# A nanobody against a HEPN domain-containing protein from Anaerolineae

The nanobody covered a mostly helical surface on a HEPN domain-containing protein from unclassified Anaerolineae. This surface combined a patch of aromatic side chains with nearby acidic and basic ones.

Target sequence, possibly one domain of the protein: MINIEKHVAYWRDTATKDLQFAERLINRDQEIAYGLFFVHLSLEKAIKAHVCKQTKQIPPRIHNLLALAKLGEVGLSQEQRDYCTKMNLYNIEGRYPDMYFPQPSLEKAQEYLATAKEMITWLLNQL

Starting nanobody: DVQLVESGGGLVQPGGSLRLSCAASESISSNDHLAWYRQGPGEQRELVAVIMPGDRTLYADSVKGRFTISRDNAKNMVYLLMSNLRPEDTAVYYCNRGSDDPWGQGTQVTVSS

Predicted starting complex, target first:
């Protein structure tokens, strides 16, 4: 039997660490592209915690936030779905974000970061 | 609190190699992100490499294929192996966890013929 509580804790804890790192990259270092990659990764891991808890299995190696939310049976609002669609653009599995999409302004990146903080808090409180 | 001390810099010819070390004063969690940054003359400090939980790595485009970040958690060490060095790699190199920890003194790498 897989230790589900330990795996859920792993996804929760590393999601929190990713978000903290993303904040430093965006706000302190002005490394916007790398920061937004870690914003996406933190959301992915927070949702994978739900997938792990819901399915009692190790989450699949997919990066689409909406697909993961469906697997984890996370009921997202339309605003949350729209946000996740935008943040999927910063998944760099197999590519660098700055190679394929214009880098957003610092102000816009900070808005995405603030929204991620709210969404991750909401996700983790439901675990 | 954790102090991160960089070492291993020096003067090297183009095409040469160096290994930078970053010593932590306390245990490094396997869940921490550890990063190398660099700051060239008159330039803004920039991210060079990150090692993430699960030892997944990420590199700046300018160093990809030439630099390798690694860690040894048992020794509280982070390393940056730099190969095929170029004059534009000349910089002070810094190690940081991306926490509230202050920047260290860094270690100077100079690539010059």
């Amino acid at each position: 039997m897989i230790n589900i509580e330990k795996h859920v804790a792993y996804w929760r804890d590393t999601a929190t660490k990713d978000l903290q790192f993303a904040e430093r990259l965006i706000n302190r270092d002005q490394e916007i592209a790398y920061g937004l990659f870690f914003v996406h990764l933190s959301l992915e891991k927070a949702i994978k915690a739900h997938v792990c808890k819901q399915t009692k299995q190790i989450p699949p190696r997919i990066h689409n936030l909406l697909a993961l939310a469906k697997l984890g049976e996370v009921g997202l609002s339309q605003e949350q779905r729209d946000y996740c669609t935008k943040m999927n653009l910063y998944n760099i599995e197999g590519r660098y974000p700055d190679m394929y999409f214009p880098q957003p302004s610092l102000e816009k990146a900070q808005e995405y970061l603030a929204t991620a903080k709210e969404m991750i808090t909401w996700l983790l409180n439901q675990l | 609190d954790v102090q991160l001390v960089e070492s291993g810099g020096g003067l090297v010819q183009p095409g040469g190699s160096l290994r930078l070390s970053c010593a932590a004063s306390e245990s490094i969690s396997s869940n921490d992100h550890l990063a190398w940054y660099r700051q060239g003359p008159g330039e803004q400090r920039e991210l060079v490499a990150v090692i993430m939980p699960g030892d997944r790595t990420l590199y700046a485009d300018s160093v990809k294929g030439r630099f390798t970040i690694s860690r040894d958690n048992a020794k509280n060490m982070v390393y940056l192996l730099m190969s095929n060095l170029r004059p534009e790699d000349t910089a002070v190199y810094y190690c940081n966890r991306g926490s509230d920890d202050p920047w260290g003194q860094g270690t100077q790498v100079t690539v010059s013929s």

Numbering is sequential along each chain, not by an antibody scheme. The aromatic patch comprised target F21, Y34, F37 and F38, with K17, D18, R24 and R28 among its charged neighbours. All structures and binding effects described here were computed, not measured. Each trial made one replacement in the template, the best design up to that point.

## Trial 1: R97E

Binder R97, in CDR3, only grazed target F21. With glutamate there, the design underperformed the template by a wide margin in silico and had no reliable pose. So faint a contact did not explain the loss, though the charge reversal may have disturbed the loop.

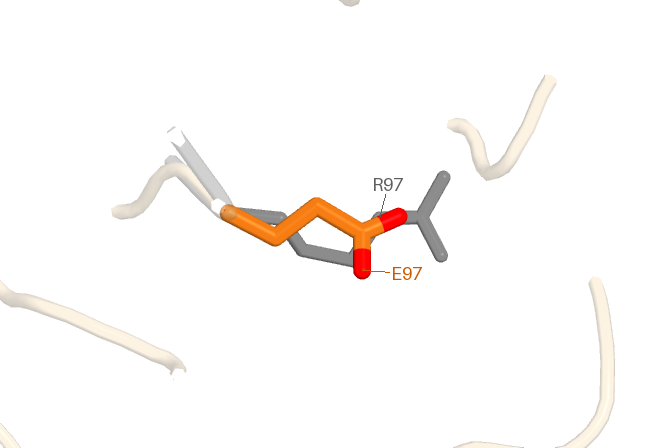
R97E, with no target residue near enough to draw; close-ups show old side chains in gray, new ones in orange and target residues in blue. Only one of the repeated predictions is pictured each time, with dashes for its possible hydrogen bonds; only those that persist from model to model count as bonds in the text.

## Trial 2: V50T

Binder V50, in CDR2, packed against target F21. The threonine variant underperformed in silico. T50 still met F21, but trading a methyl for a hydroxyl probably made it a poorer partner for the nonpolar ring.

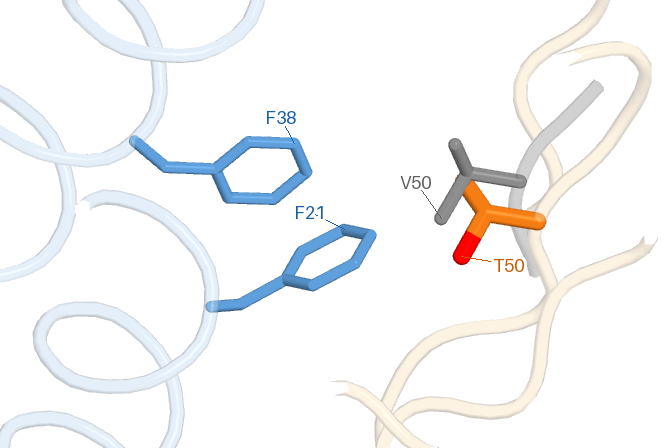
V50T beside target F21 and F38.

## Trial 3: N31D

In CDR1, binder N31 rested on target T14. Aspartate performed on a par with it in silico, and the template was retained. D31 kept the T14 contact while lying near the like-charged target D13, at no apparent cost.

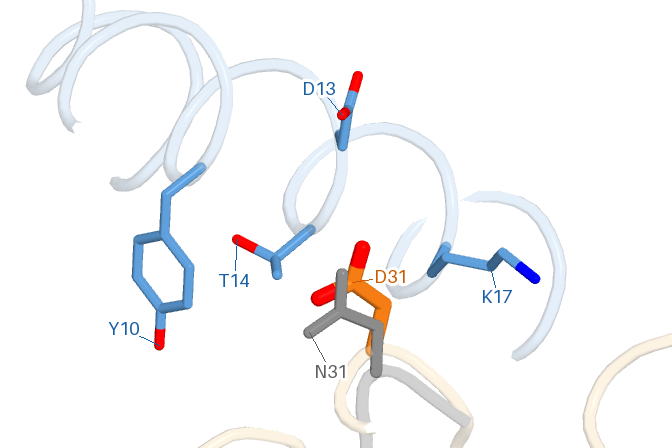
N31D with target Y10, D13, T14 and K17.

## Trial 4: D100G

Binder D100, in CDR3, formed a salt bridge with target R24. The glycine variant outperformed the template in silico and took its place. G100 hardly reached R24, so the contacts did not account for the gain. Shedding a charge may have helped the loop more than the salt bridge had.

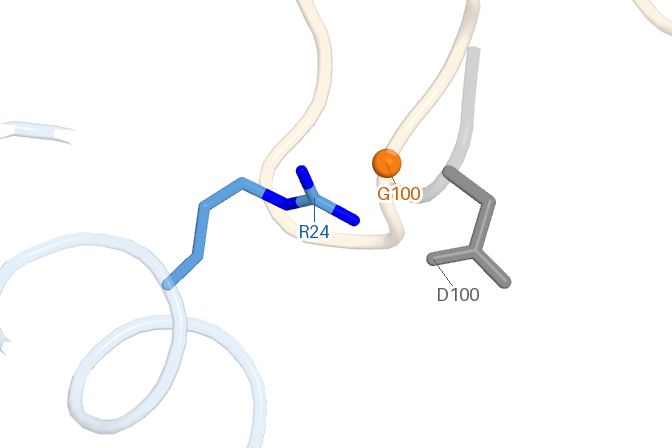
D100G beside target R24.

## Trial 5: D101T

Binder D101, also in CDR3, only brushed target R28. In silico, threonine outperformed aspartate, and the template now carried D100G/D101T. T101 touched R28 just as lightly, leaving the cause unclear; this acid may have contributed little to the interface.

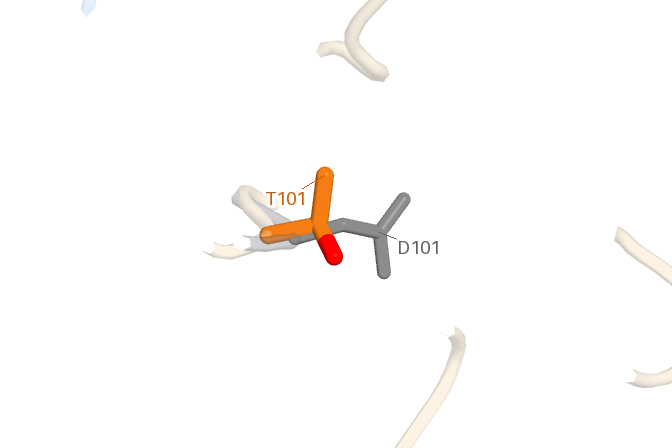
D101T, with no target residue near enough to draw.

## Trial 6: G100Y

Binder G100 had minimal contact with target R24. Tyrosine made no appreciable difference in silico, so glycine stayed. Y100 also only skimmed R24, and the backbone hydrogen bond from binder S99 to R24 was lost. The position evidently had room for a bulky neutral residue.

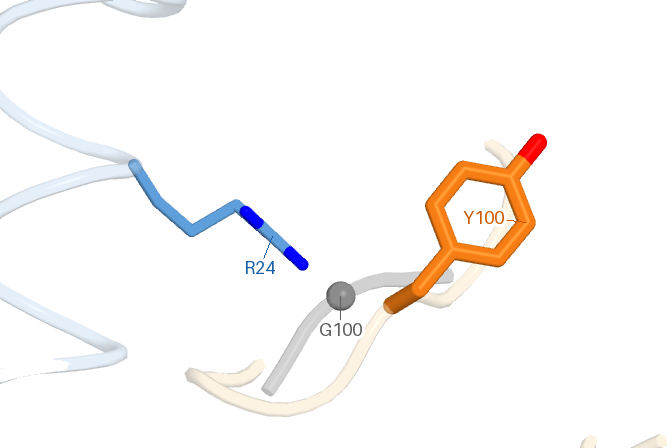
G100Y beside target R24.

## Trial 7: H33Y

Binder H33, in CDR1, hydrogen-bonded to target D18 and packed against K17, D18, F21 and F38. The tyrosine variant underperformed severely in silico. No dependable pose emerged, perhaps because the larger ring could not fit among so many neighbours.

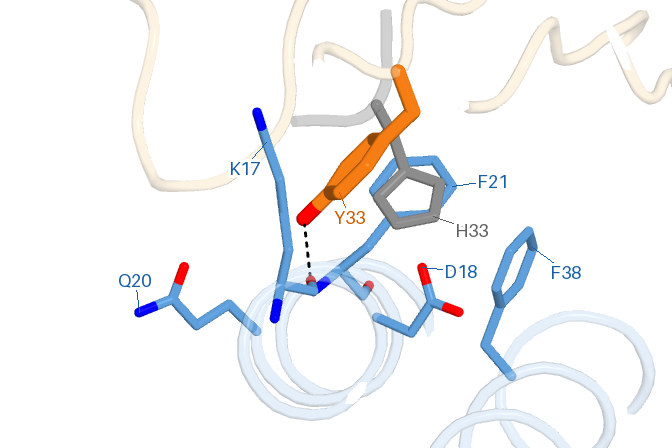
H33Y among target K17, D18, Q20, F21 and F38.

## Trial 8: G100R

This replacement put arginine at binder G100, which lay just within reach of target R24. In silico, the result greatly underperformed the template, and its placement was uncertain. Repulsion from R24 was a plausible cause, since bulk alone had been tolerated with tyrosine.

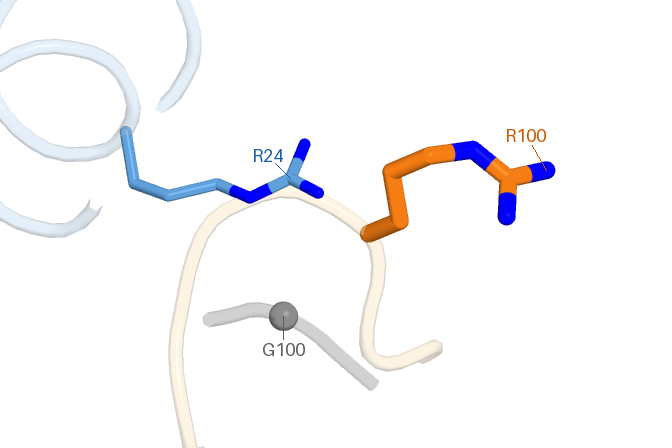
G100R near target R24, with the variant superimposed on the template's pose.

## Trial 9: H33N

Asparagine replaced binder H33, which touched target K17, F21 and F38 and hydrogen-bonded to D18. This design outperformed the template in silico, and H33N was carried forward. N33 kept the D18 bond and the F21 contact, while binder N31 gained packing on target Y10 and binder D32 on K17. The smaller amide may have let CDR1 settle more closely.

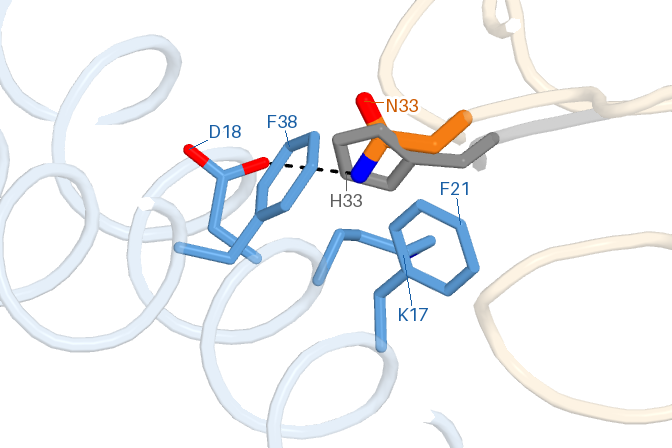
H33N among target K17, D18, F21 and F38.

## Trial 10: N33A

Binder N33 hydrogen-bonded to target D18 and leaned on F21. Cutting it back to alanine gave a design that underperformed heavily in silico, with no trustworthy pose. A methyl group cannot bond to D18, which suggested that this polar link helped locate the nanobody.

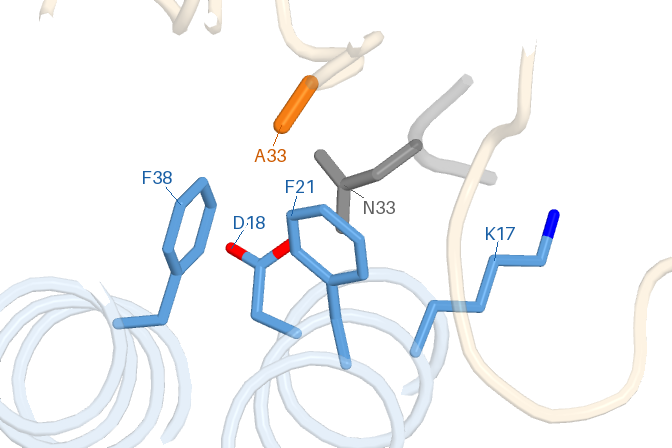
N33A among target K17, D18, F21 and F38.

## Trial 11: G98H

Binder G98, in CDR3, made a backbone hydrogen bond to target R24. Histidine underperformed glycine by far in silico. H98 kept that bond and packed on target K17. Binder S29 gained a hydrogen bond to K17, and D32 exchanged its packing there for a salt bridge. However, binder Y37 and N96 both lost their hydrogen bonds to target R28, with N96 turning to R24. Accommodating a side chain apparently disrupted more than the new contacts repaid.

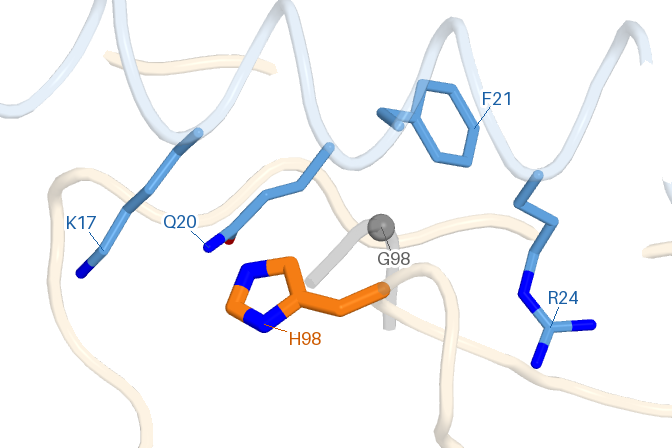
G98H with target K17, Q20, F21 and R24.

## Trial 12: A35Y

Binder A35, in CDR1, made marginal contact with target F21. With tyrosine, the design underperformed drastically in silico and could not be placed with confidence. The space beside F21 was probably too tight for another ring.

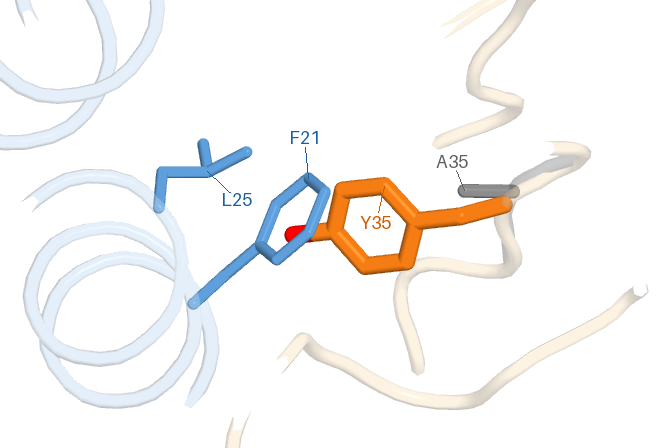
A35Y near target F21 and L25, with the variant superimposed on the template's pose.

## Trial 13: G54E

Binder G54, in CDR2, had no consistent contact with the target. The glutamate variant roughly matched the template in silico and was not adopted. E54 grazed target Y10, and binder N31 lost its packing on D13. The position seemed too peripheral for the charge to matter.

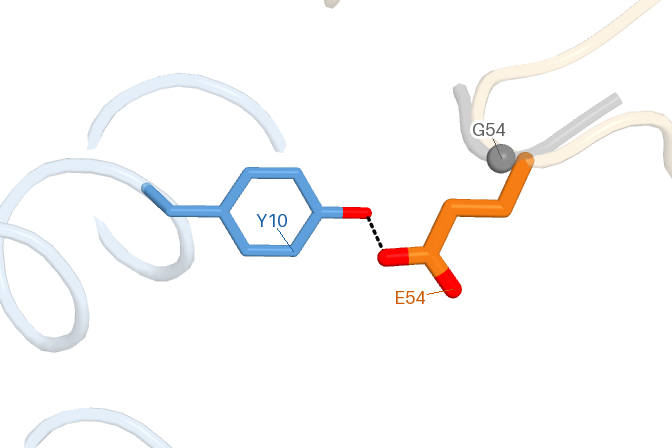
G54E beside target Y10.

## Trial 14: N33Q

Glutamine lengthened binder N33, the partner of target D18 and F21, by one methylene. In silico, it underperformed sharply, yielding no convincing pose. The amide chemistry was unchanged, so the extra reach probably misplaced it relative to D18.

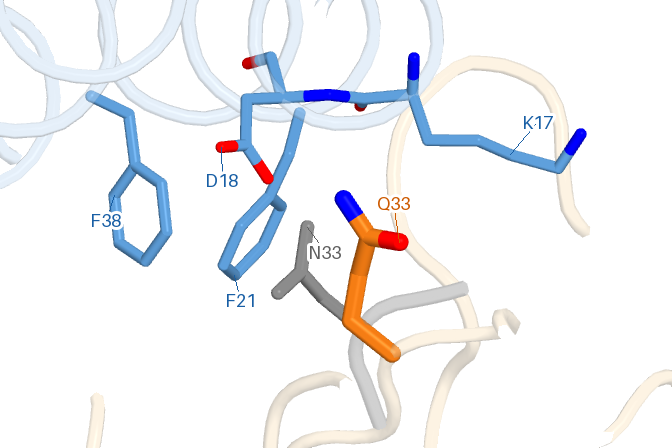
N33Q among target K17, D18, F21 and F38, with the variant superimposed on the template's pose.

## Trial 15: N33D

Aspartate replaced binder N33, which bonded to target D18 and packed on F21. The variant strongly underperformed the template in silico. D33 still touched F21, but set a negative charge beside D18 with no hydrogen bond, a likely source of repulsion. Binder N31 also lost its packing on target Y10, and S99 its backbone bond to R24.

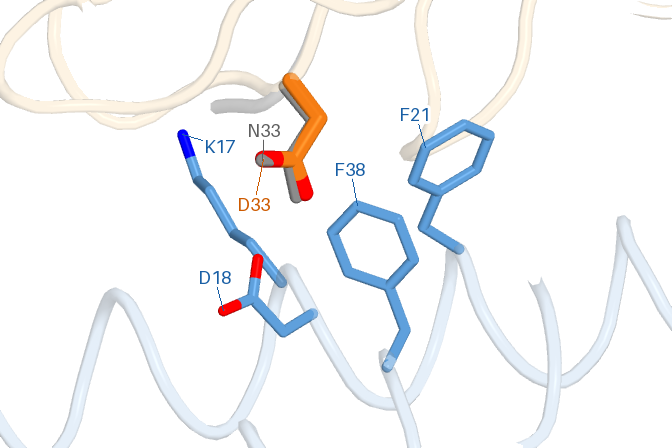
N33D among target K17, D18, F21 and F38.

## Trial 16: G98L

Leucine replaced binder G98, whose backbone bonded to target R24. A large drop followed in silico, with the variant underperforming the template. The nanobody adopted a different pose, in which L98 packed on target F37, F38 and L41 and made a backbone hydrogen bond to K45. As with histidine, the original arrangement seemed to have little room for a large side chain.

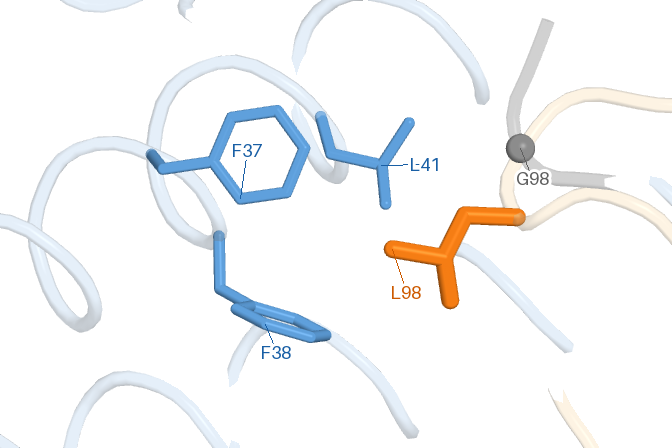
G98L with target F37, F38 and L41, the template binder superimposed on the variant's pose.

## The resulting design

The best design carried H33N/D100G/D101T. It far outperformed the starting nanobody in silico, and its interface was predicted with confidence.

Its sequence: DVQLVESGGGLVQPGGSLRLSCAASESISSNDNLAWYRQGPGEQRELVAVIMPGDRTLYADSVKGRFTISRDNAKNMVYLLMSNLRPEDTAVYYCNRGSGTPWGQGTQVTVSS

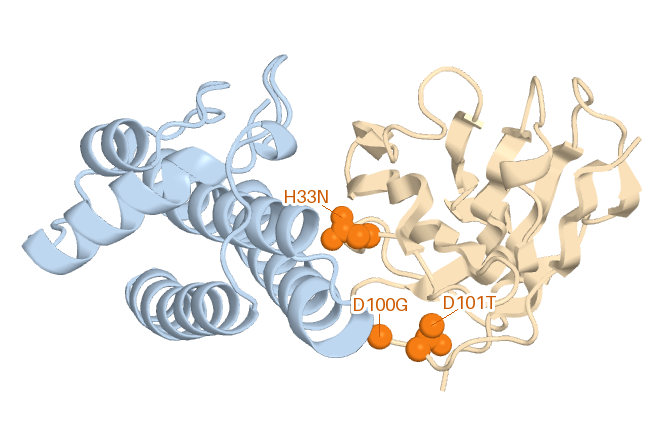
The whole complex, with the target in pale blue, the binder in pale orange and the side chains that differ from the start as orange spheres.

## What the predictions favored

The modelled interface rested on nonpolar binder residues covering the target's aromatic patch: V50 on F21, M52 on F38, L58 on F37 and F38, and L47 on Y34. Only position 50 was varied, and it preferred valine to polar threonine.

Polar links surrounded this patch. Binder G98 and S99 bonded through their backbones to target R24, Y37 and N96 bonded to target R28, and R56 paired with target E93. Facing target D18, binder position 33 favored a compact hydrogen-bond donor. Asparagine did best and histidine was workable, whereas longer, bulkier, acidic or nonbonding alternatives fared far worse.

The predictions also favored keeping the binder's small A35 and G98, retaining R97 over glutamate, and using uncharged residues at 100 and 101. Positions 31 and 54 tolerated an acid without benefit. The things to avoid were bulk at 35 and 98, a negative charge facing target D18, and arginine at 100 beside target R24.